User: The target is a PIN domain-containing protein from the Bacteroidota/Chlorobiota group.

Target sequence: MTVLLDTNVLIDAAVVSRSYHGTAVRLIAAAERDTIDGLVAPTSIATCWYVAHEREDTDPRPLFDLLADVMRLAPMGRSPLRKALQNPGTDDFEDSYLAAAGTSASASAIATRNESDFVSTTLTPYHPLDLVEMLDE

Starting minibinder: MSEKERLRAELEELLRLFGRIDRRMASSIGWYLVYLEETAPKSRRRVRRFIAEAKAEYERRRRRGQ

Folding the sequences together gives this model.
């Protein structure tokens, strides 16, 4: 299964004090073990830097080092941009673009704490707790 | 003592050594402590690599008086 991590799940993985930090790290560890094909968007990495480093006083580079080894980057090129403009699927353009980029990279699922934000996309939304439980079985 | 327990102890010692002298290194050690607890045994190679790098950094600083 090819799973895109949404931006907030990535931030959870960066910031130890977040309630879902451990769950987010377990999803990335699943990608490291090849139980999922894990995807992240370049825009999510940039937002994660800003939130973790500038707003949470946290160095996200340990996470980014892990991502560089174990996750694919969803290319955010012209075709997914056009798809996001034509059929957004969400109320937030950044989310629409990352969902289109994930779909273009063969994602069928998105890990998100805000499942309702993605119900009109081609990606099946999973809460991170539900997804970790599924993969542990 | 299991490998997980030994790696935790090494990270905790590194946290003690770096805790007042390098906030970013202390933050990274803290992140790896959680990573060690939340991951399967196959993920431990990354923790071992980090520990080796952190030990080398501490020794470089000690030799320079930093």
């Amino acid at each position: 299964m090819t799973v895109l991590l949404d931006t907030n799940v990535l931030i959870d993985a960066a910031v130890v004090s977040r309630s879902y930090h451990g769950t987010a790290v377990r999803l990335i560890a699943a990608a490291e073990r090849d139980t999922i094909d894990g995807l992240v968007a370049p825009t999510s990495i940039a937002t994660c830097w800003y939130v973790a480093h500038e707003r949470e006083d946290t160095d996200p580079r340990p996470l980014f080092d892990l991502l560089a080894d174990v996750m694919r980057l969803a290319p955010m090129g012209r075709s997914p941009l056009r798809k996001a403009l034509q059929n957004p699927g969400t109320d937030d353009f950044e989310d629409s673009y990352l969902a289109a980029a994930g779909t273009s990279a063969s994602a069928s699922a998105i890990a998100t704490r805000n499942e309702s934000d993605f119900v009109s996309t081609t990606l099946t939304p999973y809460h991170p707790l539900d997804l970790v439980e599924m993969l542990d079985e | 003592m299991s490998e997980k327990e030994r790696l935790r102890a090494e990270l905790e010692e590194l946290l003690r050594l770096f805790g007042r002298i390098d906030r970013r290194m202390a933050s990274s050690i803290g992140w790896y402590l959680v990573y060690l607890e939340e991951t399967a045994p196959k993920s431990r190679r990354r923790v071992r690599r980090f520990i080796a790098e952190a030990k080398a950094e501490y020794e470089r600083r000690r030799r320079r008086g930093q």

Reply: All structures and binding outcomes here are computed predictions, not measurements.

User: The first round changes binder tyrosine 35 to leucine. How is it expected to bind relative to the starting design?

Reply: Binding is likely much impaired. Tyr35, on the binder's second helix, hydrogen-bonds to target Glu32 and rests against target Leu66. Leucine is hydrophobic but shorter, with no hydroxyl to offer the glutamate. That may explain the loss, though the variant has no reliable bound pose to inspect. The starting design stays as the current lead.

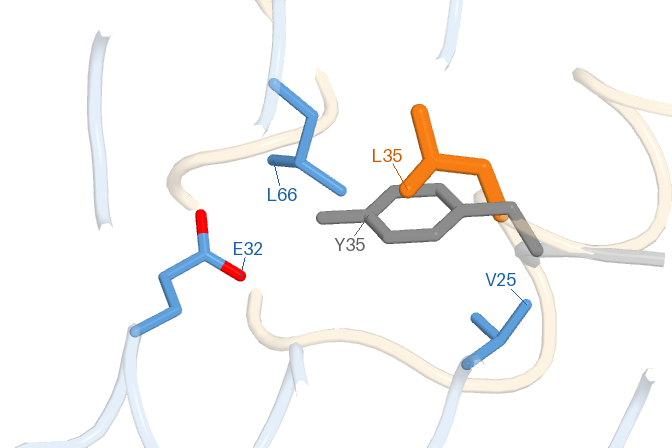
Tyrosine 35 to leucine, with the old side chain in gray, the new one in orange, and target Val25, Glu32 and Leu66 in blue. Dashes in these pictures mark polar contacts in a single prediction; the description keeps to bonds found in a majority of the models.

User: True or false: changing serine 28 to leucine weakens the binder.

Reply: True, it is predicted to become weaker. Binder Ser28 only grazes target Asp59 and Pro62. A bulky, greasy side chain may sit poorly beside the aspartate, but the leucine's placement is uncertain, and such faint contacts don't settle the cause.

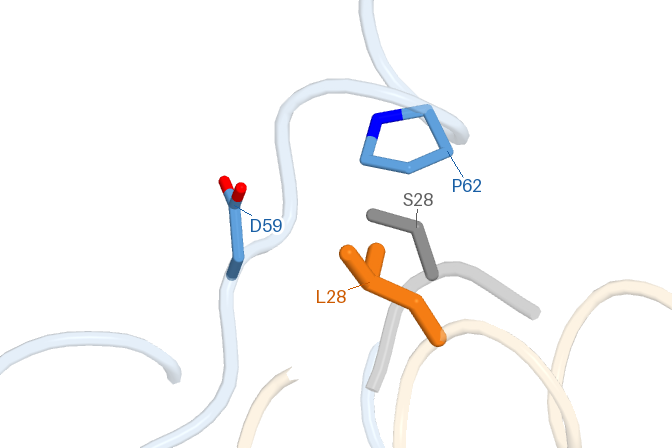
Serine 28 to leucine, with target Asp59 and Pro62.

User: Does changing binder tyrosine 32 to valine improve recognition of the target?

Reply: No, predicted recognition worsens. The binder's Tyr32 lies against target Pro62, and aromatic rings often pair well with proline. The variant cannot be placed with confidence, but valine is plausibly too short to cover that surface.

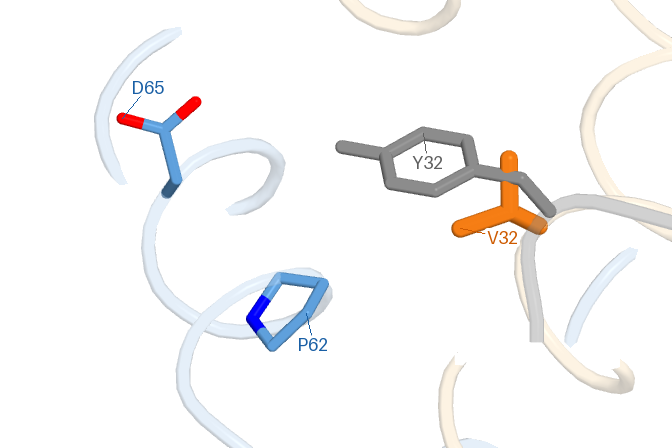
Tyrosine 32 to valine, with target Pro62 and Asp65.

User: How does changing binder glutamate 38 to leucine affect the thermodynamic favorability of binding?

Reply: It is predicted to go down. Glu38, late in the binder's second helix, lies along Gly22, Val25 and Arg26 of a target helix. Leucine removes the charge and branches closer to the backbone, so it may fit that surface awkwardly. With no dependable pose, the cause stays open.

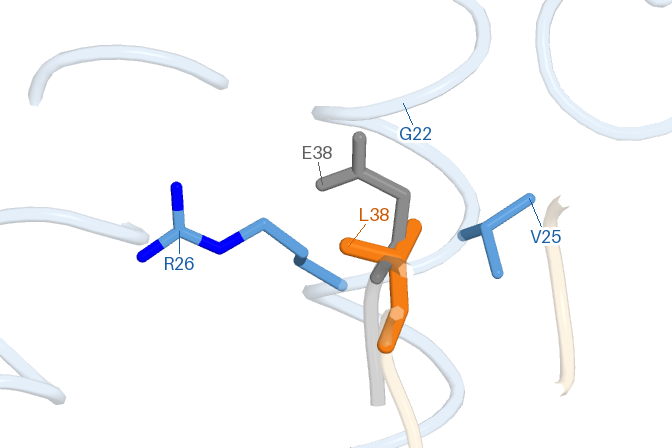
Glutamate 38 to leucine, with target Gly22, Val25 and Arg26.

User: I'm deciding whether to order a variant changing alanine 40 to aspartate and arginine 46 to valine. Does it bind better or worse than the current lead?

Reply: Much worse; predicted binding drops sharply. Binder Ala40, in a loop, only brushes target Arg33. Arg46, on the binder's third helix, forms salt bridges with target Glu32, Asp65 and Asp69 and leans on Leu66 and Asp69. Valine has neither the charge nor the reach for that acidic patch, which makes it the likelier culprit. Still, the changes come together, and no clear pose emerges to separate them.

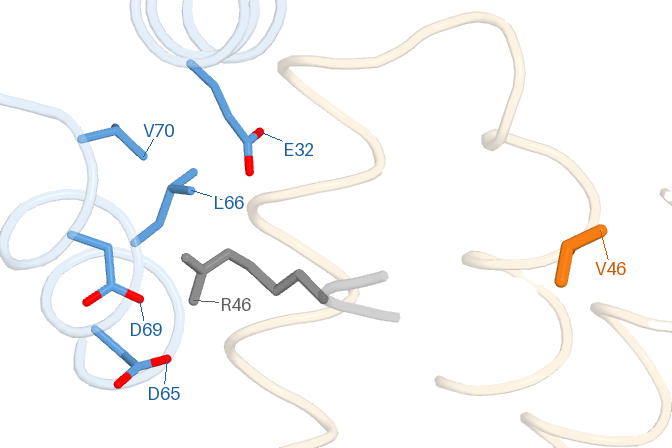
Arginine 46 to valine, laid onto the earlier design's pose, with target Glu32, Asp65, Leu66 and Asp69.

User: Rate serine 28 to alanine plus tyrosine 32 to methionine as a modification to the binder.

Reply: Harmful, most likely. Alanine drops the hydroxyl of a serine that hardly meets target Asp59 and Pro62, while methionine puts a flexible chain in place of the ring against Pro62. The new contacts are uncertain. As with valine at binder position 32, losing the ring could be the cost, although the alanine may contribute.

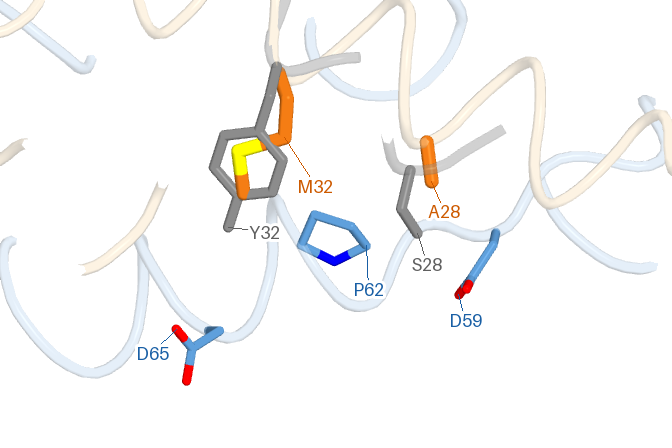
Serine 28 to alanine and tyrosine 32 to methionine, with target Asp59, Pro62 and Asp65.

User: Report the expected outcome of changing binder tryptophan 31 to asparagine.

Reply: Binding is likely far weaker than in the current lead. Trp31 hydrogen-bonds to the backbone of target Ala13 and nestles among target Ala14, Val16, Pro62, Leu63 and Leu66. The variant finds no convincing pose. Presumably a small, polar amide is a poor substitute for a large ring in such hydrophobic surroundings.

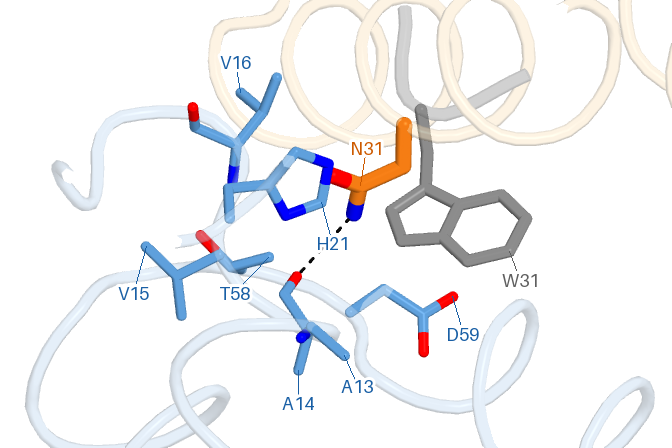
Tryptophan 31 to asparagine, with target residues including Ala13, Ala14, Val16 and His21.

User: True or false: arginine 24 to tyrosine, together with glycine 30 to tyrosine, makes the binder weaker.

Reply: True, it is expected to bind more weakly. Binder Arg24 hydrogen-bonds to target His53, though it also sits near the like charge of target Arg61. Binder Gly30 just skims target Val16. Any relief from charge repulsion seems outweighed, perhaps by a lost hydrogen bond or by the added bulk. Neither tyrosine can be located reliably, and this round cannot divide the blame.

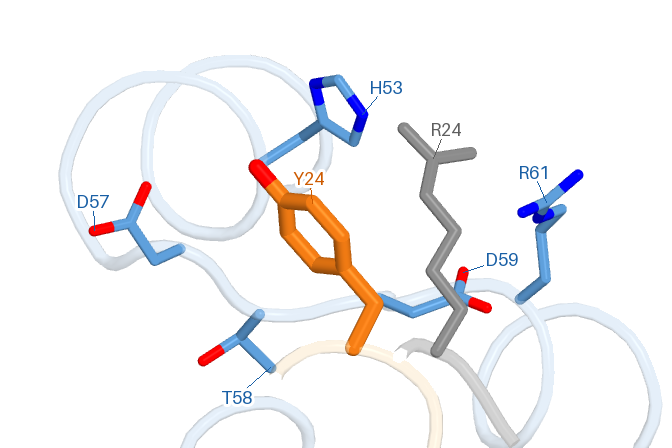
Arginine 24 to tyrosine, with target His53, Asp57, Thr58, Asp59 and Arg61.

User: Does the binder recognize the target better with tyrosine 35 changed to isoleucine and glutamate 38 to glutamine?

Reply: No, modelled recognition worsens greatly, and the bound arrangement is unresolved. Glutamine keeps roughly the shape that lies along target Gly22, Val25 and Arg26, without the charge. Isoleucine might still reach target Leu66 but cannot reproduce the tyrosine's hydrogen bond to target Glu32. The first round suggests that losing Tyr35 could be enough, leaving glutamine's own effect unknown.

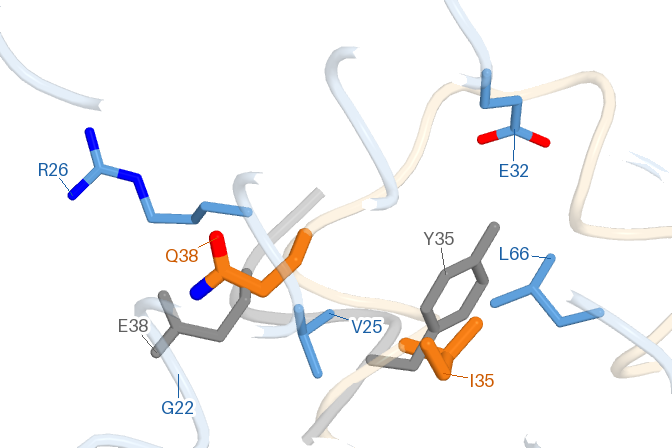
Tyrosine 35 to isoleucine and glutamate 38 to glutamine, with target Gly22, Val25, Arg26, Glu32 and Leu66.

User: What does changing binder tryptophan 31 to alanine do to the favorability of binding?

Reply: It goes down steeply in the prediction. A methyl group can neither bond to the backbone of target Ala13 nor span the surface from target Val16 to Leu66. There is no trustworthy pose, but since nonpolar alanine fails as asparagine does, lost bulk looks like the shared problem.

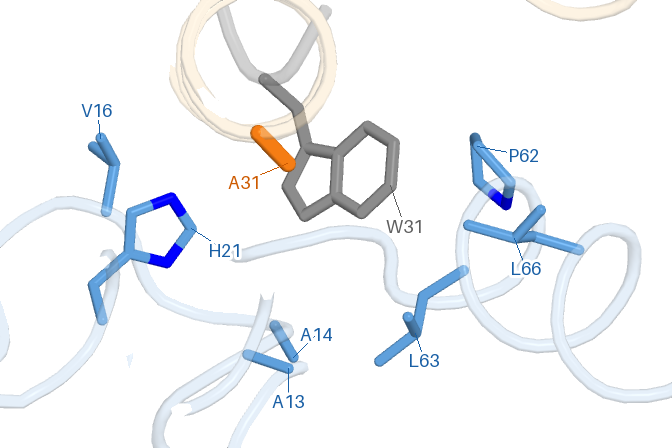
Tryptophan 31 to alanine, with target residues including Ala13, Val16, Pro62, Leu63 and Leu66.

User: Suppose I order the binder with tyrosine 35 changed to arginine. Is it better or worse than the current lead?

Reply: Far worse, with a large drop in expected binding. Arginine could in principle pair with target Glu32, yet no well-defined complex emerges. A favorable charge apparently cannot replace a rigid ring that touches target Leu66 while holding a hydroxyl toward Glu32.

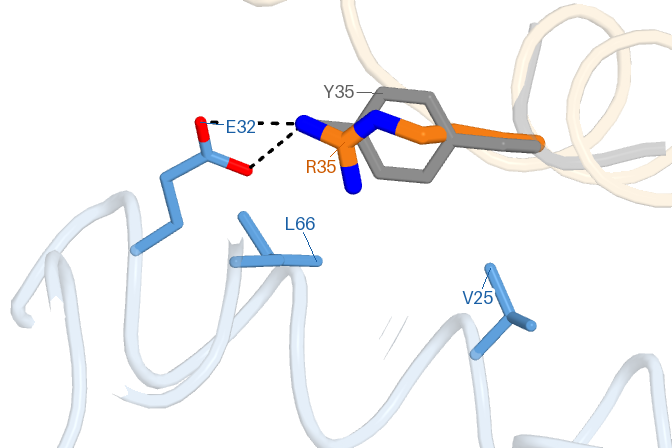
Tyrosine 35 to arginine, with target Val25, Glu32 and Leu66.

User: Rate glutamate 38 to valine as a change to the binder.

Reply: Beneficial, most likely, and this variant becomes the current lead. Val38 keeps the contact with target Val25 and Arg26 while giving up Gly22, and neighboring binder Thr39 gains a hydrogen bond to target Glu32. Since leucine fares worse here, hydrophobicity alone is not the explanation. The more compact valine may let the helix end and its loop settle against the target.

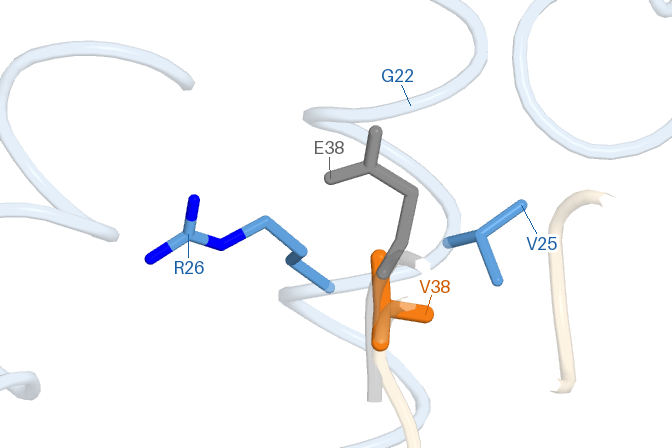
Glutamate 38 to valine, with target Gly22, Val25 and Arg26.

User: What outcome is expected from changing leucine 17 to glutamine and tryptophan 31 to phenylalanine in the current lead?

Reply: Binding is likely improved, and both changes carry forward with Val38. Position 17, on the binder's first helix, makes no lasting target contact before or after. Phe31 keeps target Pro62 and Leu63 but loses tryptophan's other packing and its bond to the Ala13 backbone. Meanwhile, binder Arg24 comes to rest on target Thr58, and binder Val38 gains a backbone hydrogen bond to target Arg33.

A smaller aromatic ring may preserve the essential packing that alanine and asparagine cannot supply, while letting the helix adjust. Neither change is tried alone, however, so neither can take the credit.

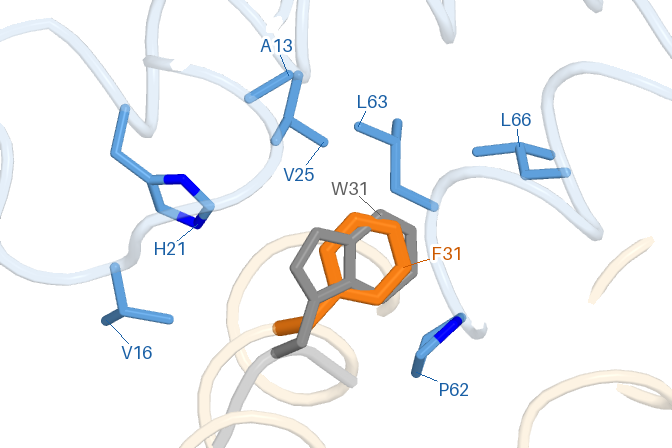
Tryptophan 31 to phenylalanine, with target residues including Ala13, Val16, Pro62, Leu63 and Leu66.

User: True or false: changing just glycine 30 to tyrosine weakens the current lead.

Reply: True, it is predicted to become much weaker. Where binder Gly30 scarcely reaches target Val16, Tyr30 sits against it, so the contacts don't explain the loss. The large ring may hinder the helix's close approach, which would also fit the earlier round containing this change.

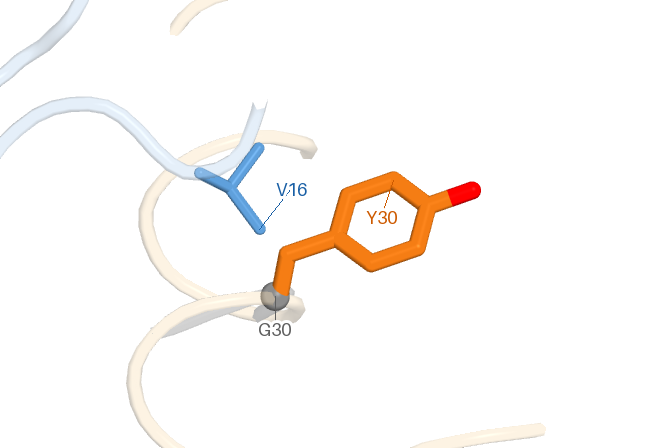
Glycine 30 to tyrosine, with target Val16.

User: Does changing binder valine 34 to threonine confer better recognition?

Reply: Yes, predicted recognition improves greatly, making this the current lead. Before the change, Val34 lies against target His21 and Val25. Threonine has nearly the same shape and keeps that packing while adding a hydrogen bond to His21. Contact between binder Val38 and target Val25 also shows up anew. The gain plausibly comes from giving the histidine a polar partner without adding bulk.

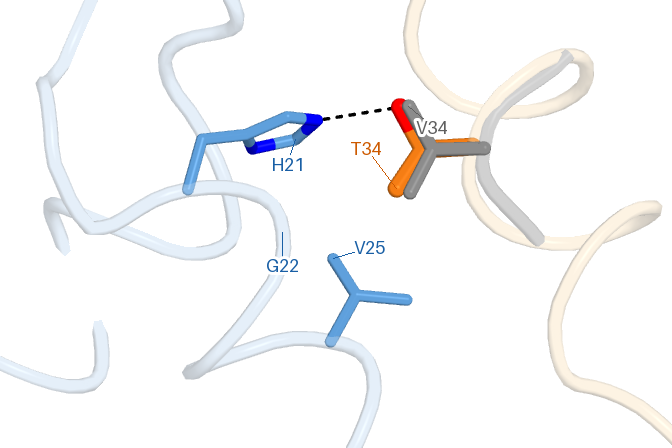
Valine 34 to threonine, with target His21, Gly22 and Val25.

User: How is the favorability of binding affected by changing tyrosine 35 to leucine in the current lead?

Reply: It is computed to go down, so Tyr35 stays. Leu35 still touches target Leu66 but loses both the hydrogen bond and the packing with target Glu32. This supports the inference from the first round that tyrosine matters for its reach to the glutamate.

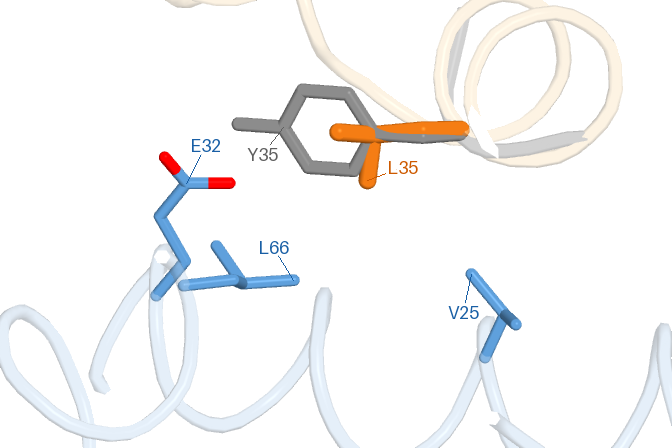
Tyrosine 35 to leucine, with target Val25, Glu32 and Leu66.

User: Which design comes out best overall?

Reply: The one that changes leucine 17 to glutamine, tryptophan 31 to phenylalanine, valine 34 to threonine and glutamate 38 to valine. It is predicted to bind far better than the starting design, and its interface is modelled with confidence.

Final sequence: MSEKERLRAELEELLRQFGRIDRRMASSIGFYLTYLEVTAPKSRRRVRRFIAEAKAEYERRRRRGQ

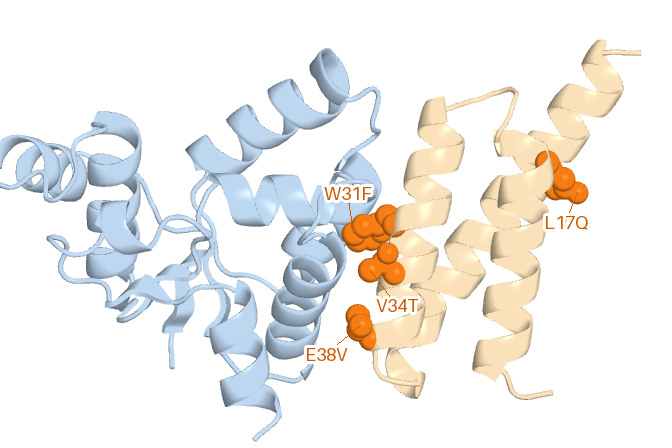
The whole final complex, with the target in pale blue, the binder in pale orange, and side chains that differ from the start as orange spheres.

User: What does this target want from a binder?

Reply: The predictions favor aromatic rings at the center of the binder's second helix: Phe31 on target Pro62 and Leu63, Tyr32 on target Pro62, and Tyr35 between target Leu66 and Glu32. Facing the target helix that carries His21 and Val25, they favor compact, beta-branched residues, with threonine at 34 to bond to the histidine and valine at 38 against target Val25, Arg26 and Ala29.

Around this core, polar side chains meet the target's acids. In the final model, binder Arg46 pairs with target Asp65 and Asp69, and binder Arg23 and Arg24 pair with target Asp57, with Arg24 also bonding to target His53. Binder Thr39 and Ser43 bond to target Glu32, and binder Ser27 to the backbone of target Asp59. None of these is changed alone, so their individual worth is less certain.

The predictions argue against small residues at binder position 31, losing the ring at 32, and aliphatic or positively charged replacements at 35. They also disfavor leucine at 28 or 38, and tyrosine at 30, even though that ring adds contact with the target.